Researcher: How does a binder cover a greasy patch while accommodating the charges around it? That is the problem at this largely helical site on a STAS domain-containing protein from Actinomycetes.

The target sequence is: MDAPVFVVGPSARRADVPVLSARLAAIVRDTPADVVICDVRAITSPDAGTVDVLARLQLIARRLGYGIRLYGADPRLRALLLLTGLDEVLPVLSVDLVQVGREPEEREDPADVQERVDPGDLVT

The starting 68-residue minibinder is: SPESRRARLLRLLRELGVPEAEELVSFFEDDEAMDAYRYLRRRKKRGEFPREAVRDMFLAKMEGRLPD

Modelled complex:
Amino acid sequence: MDAPVFVVGPSARRADVPVLSARLAAIVRDTPADVVICDVRAITSPDAGTVDVLARLQLIARRLGYGIRLYGADPRLRALLLLTGLDEVLPVLSVDLVQVGREPEEREDPADVQERVDPGDLVT
Amino acid sequence: SPESRRARLLRLLRELGVPEAEELVSFFEDDEAMDAYRYLRRRKKRGEFPREAVRDMFLAKMEGRLPD
Repeated sequence: MDAPVFVVGPSARRADVPVLSARLAAIVRDTPADVVICDVRAITSPDAGTVDVLARLQLIARRLGYGIRLYGADPRLRALLLLTGLDEVLPVLSVDLVQVGREPEEREDPADVQERVDPGDLVT
Repeated sequence: SPESRRARLLRLLRELGVPEAEELVSFFEDDEAMDAYRYLRRRKKRGEFPREAVRDMFLAKMEGRLPD
């Protein structure tokens, strides 16, 4: 199952969303996957406008039945997504999509994880 | 009050404990800031979690559903 890839250039602005939306729709048409990979590696100076464009594309993809995954997000973009809370609907792909790495080495012994897992935090 | 719409939004975001409130305000033109302010103020009155309210506000803004 191959997820379609949609590339977003470094100059993408809100005014480009109609064209980007049409291209997104064309790329995902007749695709059996329910995820589209949004390649943002070309965006090296992200700002609020970058987040605005991506959030609008996410809404369009969702209406078409697709979830977006961001590939190659600059650390600044990740910070902006976290700040706005949009990281939950624009998840960034882990760089480790290739499972056949050599030695995963860090199997993550939970010695410190026990401090991070707090099951009693949520109350209604 | 002569407080600008963005200033009202900024003050509310800071009251809600939202980090980087000044940067968040930059996402809104002045005419959009009052709608965002009203949205968040309503959510605050209902005792809702601030982080989810901010996320939901941005999603509503992108869909053109931010209430007056």

Modeller: The binder meets the site mainly through helices 2 and 4. All structures and binding effects here are computed, not measured. Each step is made on, and compared with, the best design so far, the baseline.

Researcher: Where does V to H at position 54 stand against the starting design?

Modeller: Behind it in predicted binding. The valine, in helix 4, rests against target T84, while the histidine variant has no reliable pose. A larger, polar ring may fit poorly there.

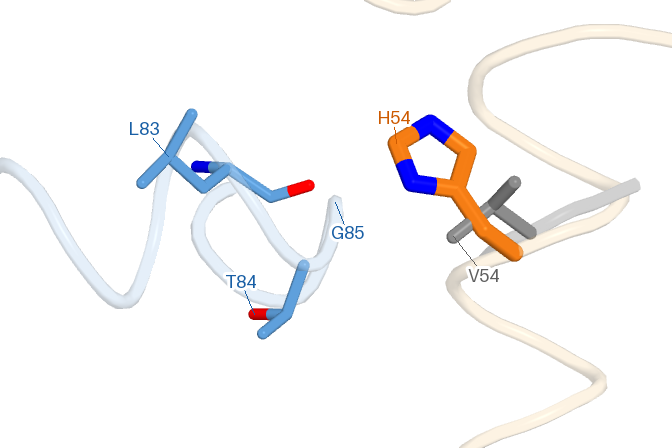
V to H at position 54, with the old side chain gray, the new one orange and target L83, T84 and G85 blue. Dashes in these pictures mark polar contacts in a single prediction; the text follows the consensus of the predictions, so the two can differ.

Researcher: How does binding shift with E to D at position 23?

Modeller: Downward, in the prediction. This helix 2 glutamate forms a salt bridge with target R76 and touches target L80 and L83. Aspartate keeps the charge with less reach, but its placement is too uncertain to show the cause.

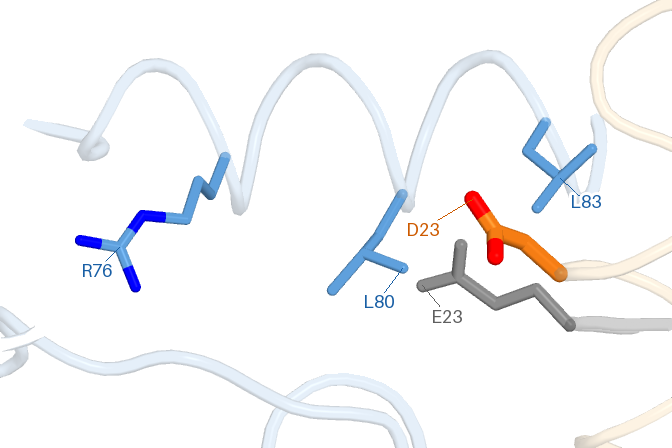
E to D at position 23, with target R76, L80 and L83.

Researcher: Should M to Y at position 62 bind worse?

Modeller: No, it is predicted to bind far better and becomes the baseline. The helix 4 methionine lies against target D52, A55, R56 and L59. Tyrosine keeps the first three, trades target L59 for L86 and hydrogen-bonds to D52. A flat ring with a polar tip plausibly suits this mixed surface, although binder L59 and E63 each lose some packing.

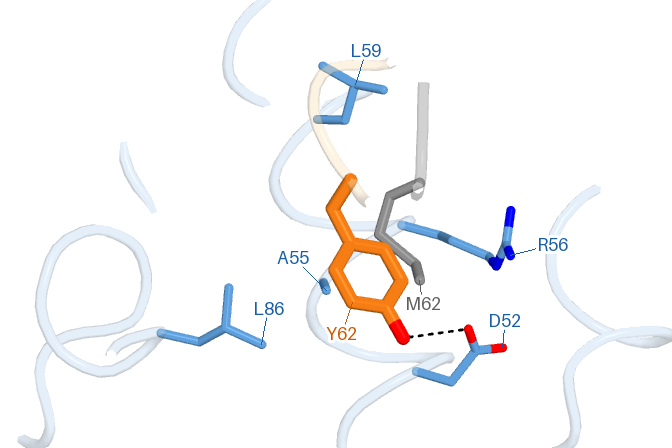
M to Y at position 62, with target D52, A55, R56, L59 and L86.

Researcher: Where does S to A at position 26 stand?

Modeller: About level in predicted binding, so serine stays. Either residue only grazes target A48 from helix 2, though binder E23 loses its packing against target L80.

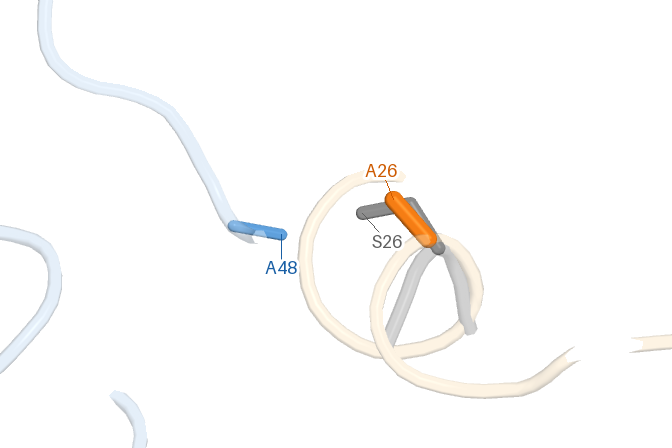
S to A at position 26, with target A48.

Researcher: How does binding shift with E to V at position 20, E to D at position 29 and Y to M at position 62?

Modeller: Sharply downward, as modelled, with no dependable pose. In the baseline's loops, E20 touches target L83 and E29 has no steady partner. Losing the tyrosine may matter, but this step cannot separate the substitutions.

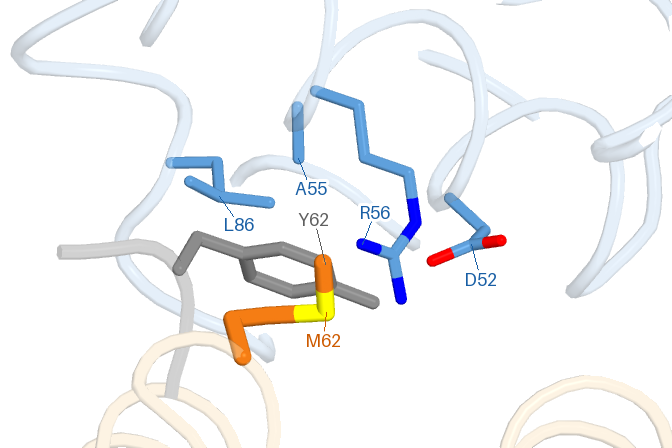
Y to M at position 62, with target D52, A55, R56 and L86.

Researcher: Should F to W at position 58 bind worse?

Modeller: Yes, far worse by prediction. This helix 4 phenylalanine sits on target T84 and L86. The variant cannot be placed reliably, perhaps because the double ring is too bulky.

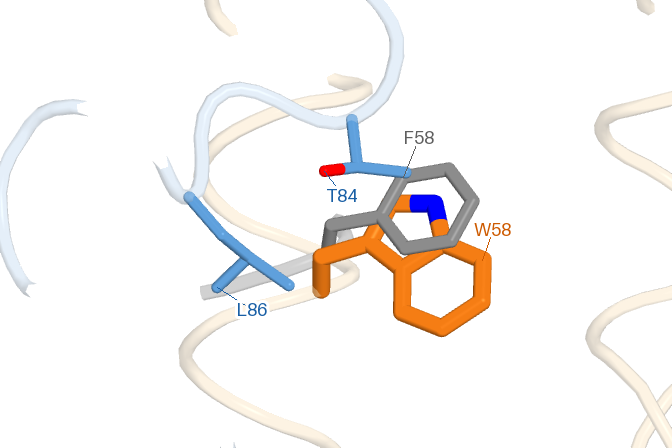
F to W at position 58, with target T84 and L86.

Researcher: Where does Y to A at position 62 stand?

Modeller: Far behind in computed binding. Alanine still touches target A55 and R56, with a backbone hydrogen bond to the latter, but loses target D52 and L86. New packing elsewhere apparently cannot replace the ring.

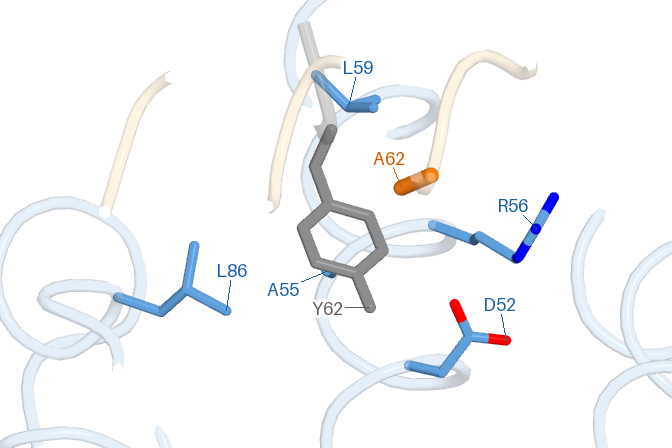
Y to A at position 62, with target D52, A55, R56, L59 and L86.

Researcher: How does binding shift with D to I at position 56, F to L at position 58 and E to D at position 63?

Modeller: It is predicted to fall steeply. Within helix 4, position 56 still lacks a steady partner, leucine keeps target T84 but loses L86, and aspartate gains a salt bridge and backbone hydrogen bond to target R62. Lost packing may outweigh these and other gains, though the effects are entangled.

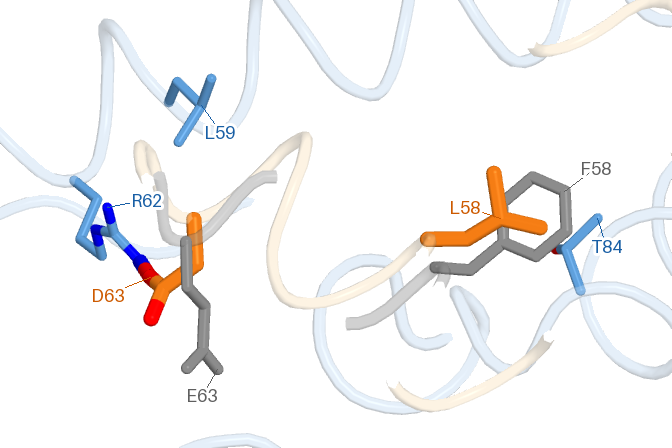
F to L at position 58 and E to D at position 63, with target L59, R62 and T84 and the old binder laid onto the new pose.

Researcher: Should V to Y at position 54, R to N at position 55 and F to S at position 58 together bind worse?

Modeller: Yes, much weaker binding is expected. In the baseline, the valine brushes target L83 and T84, the arginine touches target G85 and hydrogen-bonds to the backbone of target L82, and the phenylalanine covers target T84 and L86. No trustworthy pose emerges, and no single substitution can be blamed.

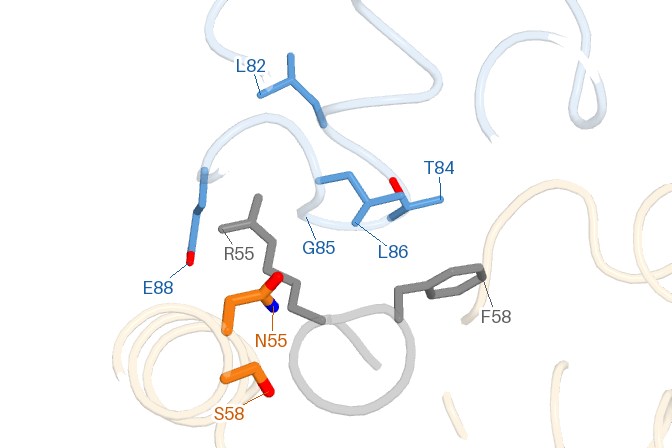
R to N at position 55 and F to S at position 58, laid onto the earlier pose, with target L82, T84, G85, L86 and E88.

Researcher: Where does Y to W at position 62 stand?

Modeller: Far behind, as predicted binding goes. Tryptophan keeps tyrosine's packing partners and its hydrogen bond to target D52, so the contacts do not explain the drop.

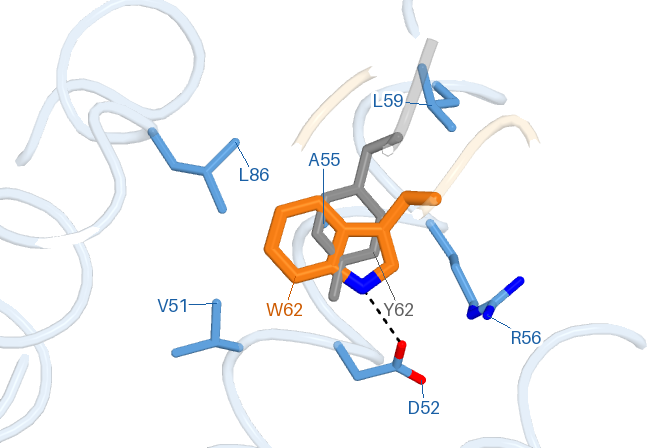
Y to W at position 62, with target V51, D52, A55, R56, L59 and L86.

Researcher: How does binding shift with F to Y at position 27?

Modeller: Strongly downward in the prediction. Both rings reach from helix 2 to target A48, V51 and T84. The added hydroxyl may be costly, giving up water in a mostly nonpolar spot without gaining a hydrogen bond.

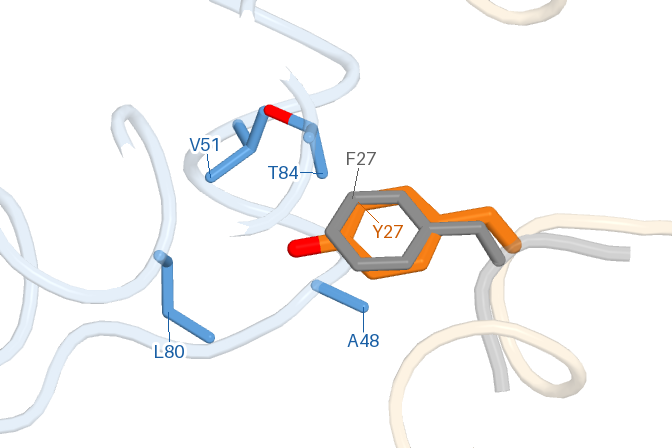
F to Y at position 27, with target A48, V51, L80 and T84.

Researcher: Should F to L at position 58 alone bind worse?

Modeller: Yes, far worse, as modelled. Leucine holds target T84 but loses target L86, as does binder Y62. Binder L59 picks up that contact, yet seemingly cannot stand in for the broad ring.

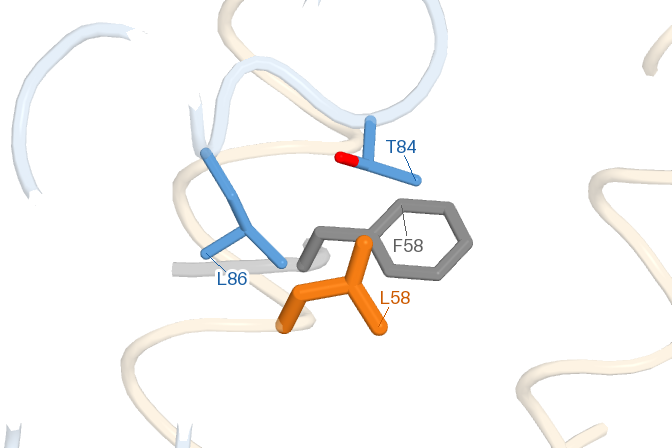
F to L at position 58, with target T84 and L86.

Researcher: Where does F to T at position 58 stand?

Modeller: Behind the baseline in predicted binding. Threonine still touches target T84 and L86 and adds a hydrogen bond to the T84 backbone, but probably buries less nonpolar surface.

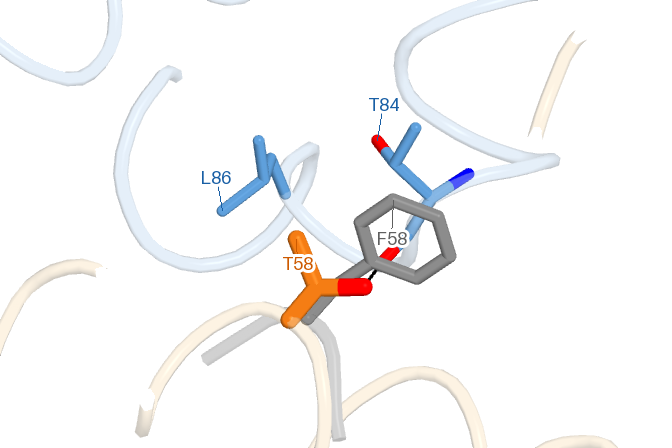
F to T at position 58, with target T84 and L86.

Researcher: How does binding shift with Y to L at position 62?

Modeller: Computed binding drops greatly, and the pose is uncertain. Leucine may lack the shape and reach to span target D52, A55, R56 and L86 as tyrosine does.

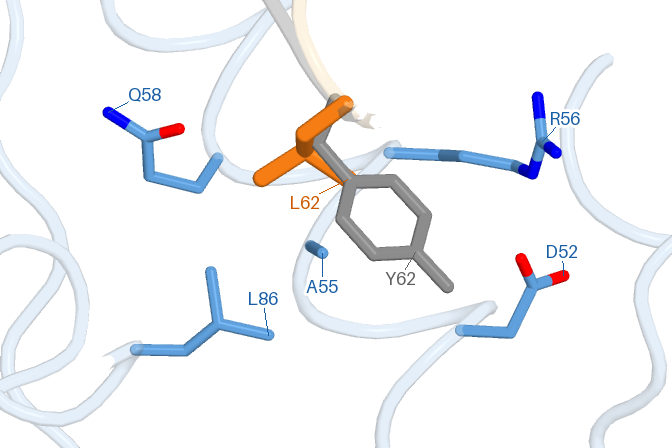
Y to L at position 62, laid onto the earlier pose, with target D52, A55, R56, Q58 and L86.

Researcher: Should L to M at position 16 bind worse?

Modeller: No, it is expected to bind better, and joins Y62 in the baseline. Neither residue at this helix 1 position steadily touches the target, so contacts leave the gain unexplained.

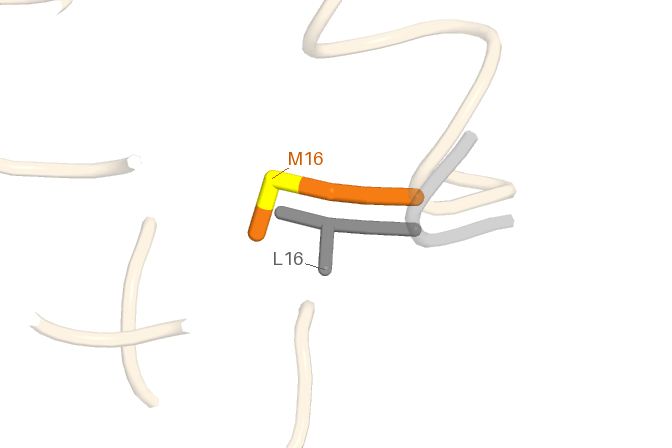
L to M at position 16, with no target residue close enough to draw.

Researcher: Where does Y to M at position 62 stand on its own?

Modeller: Far behind in predicted binding. Methionine now touches only target A55, losing target D52, R56 and L86, which suggests that the ring supplies valuable coverage.

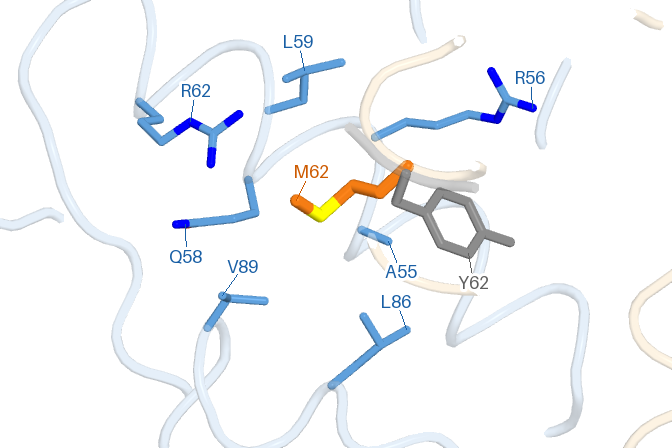
Y to M at position 62, with target A55, R56, Q58, L59, R62, L86 and V89.

Researcher: How does binding shift with F to N at position 58?

Modeller: Steeply downward, as computed. Asparagine keeps target L86 but swaps packing against target T84 for a hydrogen bond to its backbone, apparently a poor exchange.

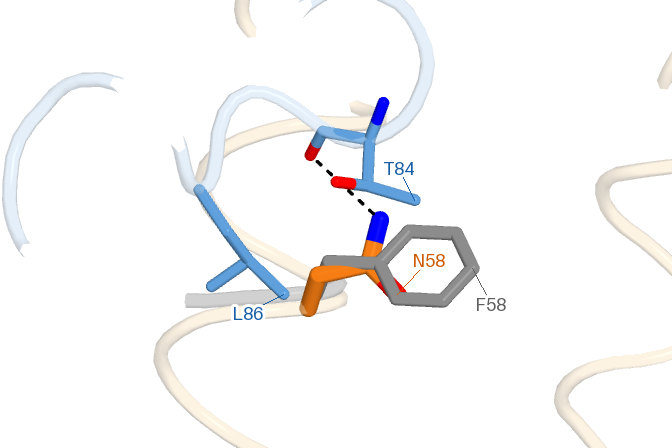
F to N at position 58, with target T84 and L86.

Researcher: Should E to G at position 20, E to K at position 23 and A to V at position 33 together bind worse?

Modeller: No, predicted binding improves, and all three enter the baseline. Both glutamates' salt bridges to target R76 go. Glycine only skims target L83, lysine lies against it instead of target L80, and position 33, in helix 3, still has no steady contact.

The pose shifts: binder L24 gains target T84, binder F27 gains target L80, and binder R51 pairs with target D87. Binder K61 escapes the like charge of target R56, while binder E32 loses its bridge to target R14 and binder Y62 its hydrogen bond. The new seating may explain the gain, but no substitution earns individual credit.

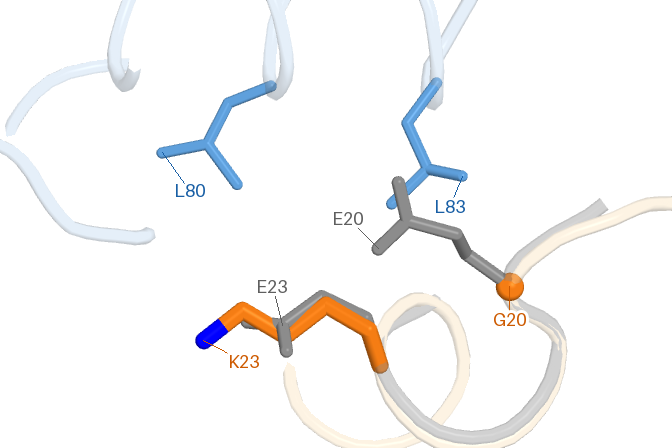
E to K at position 23 and E to G at position 20, with target L80 and L83 and the old binder laid onto the new pose.

Researcher: Where does Y to W at position 62 stand against this baseline?

Modeller: Far behind in modelled binding. Tryptophan adds target V51 and L86 and a hydrogen bond to target D52, but binder F58 loses target L86. The larger ring may crowd its neighbour, though the earlier tryptophan variant shows no such loss.

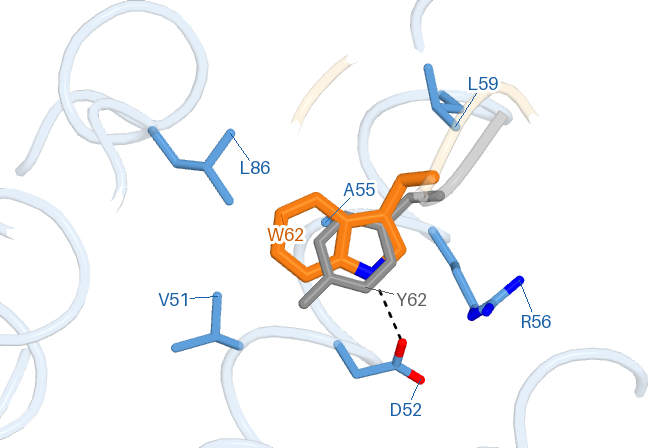
Y to W at position 62, with target V51, D52, A55, R56, L59 and L86.

Researcher: Which design is best overall?

Modeller: The one carrying M16, G20, K23, V33 and Y62, predicted to bind far better than the start.

Its sequence is: SPESRRARLLRLLREMGVPGAEKLVSFFEDDEVMDAYRYLRRRKKRGEFPREAVRDMFLAKYEGRLPD

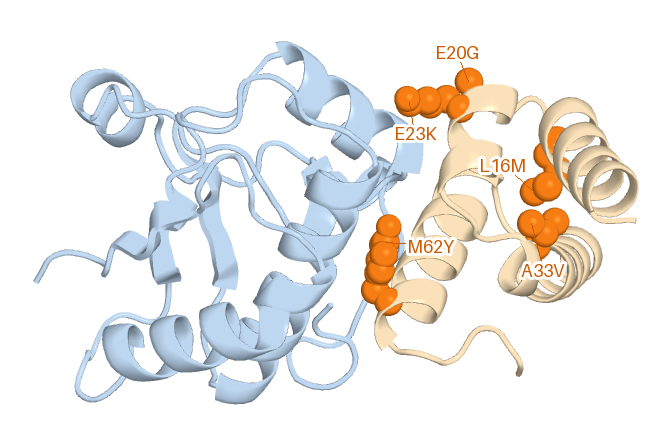
The final complex, with the target pale blue, the binder pale orange and side chains that differ from the start as orange spheres.

Researcher: What does this target want from a binder?

Modeller: The predictions favor three particular rings: phenylalanine at position 27 against target A48, V51, L80 and T84, phenylalanine at 58 against target T84 and L86, and tyrosine at 62 across target D52, A55 and R56. Tyrosine's fit seems to matter more than its hydrogen bond, which the best design lacks.

Around them, binder L24, V54 and L59 supply nonpolar packing, while binder R51 and R55 meet the acidic edge formed by target D87 and E88. Binder M16 is favored without a clear reason, and G20, K23 and V33 only as a set.

The predictions disfavor tryptophan or nonaromatic replacements at binder positions 58 and 62, tyrosine at 27, histidine at 54 and aspartate at 23. They favor keeping a well-fitted ring over trading it for an extra hydrogen bond.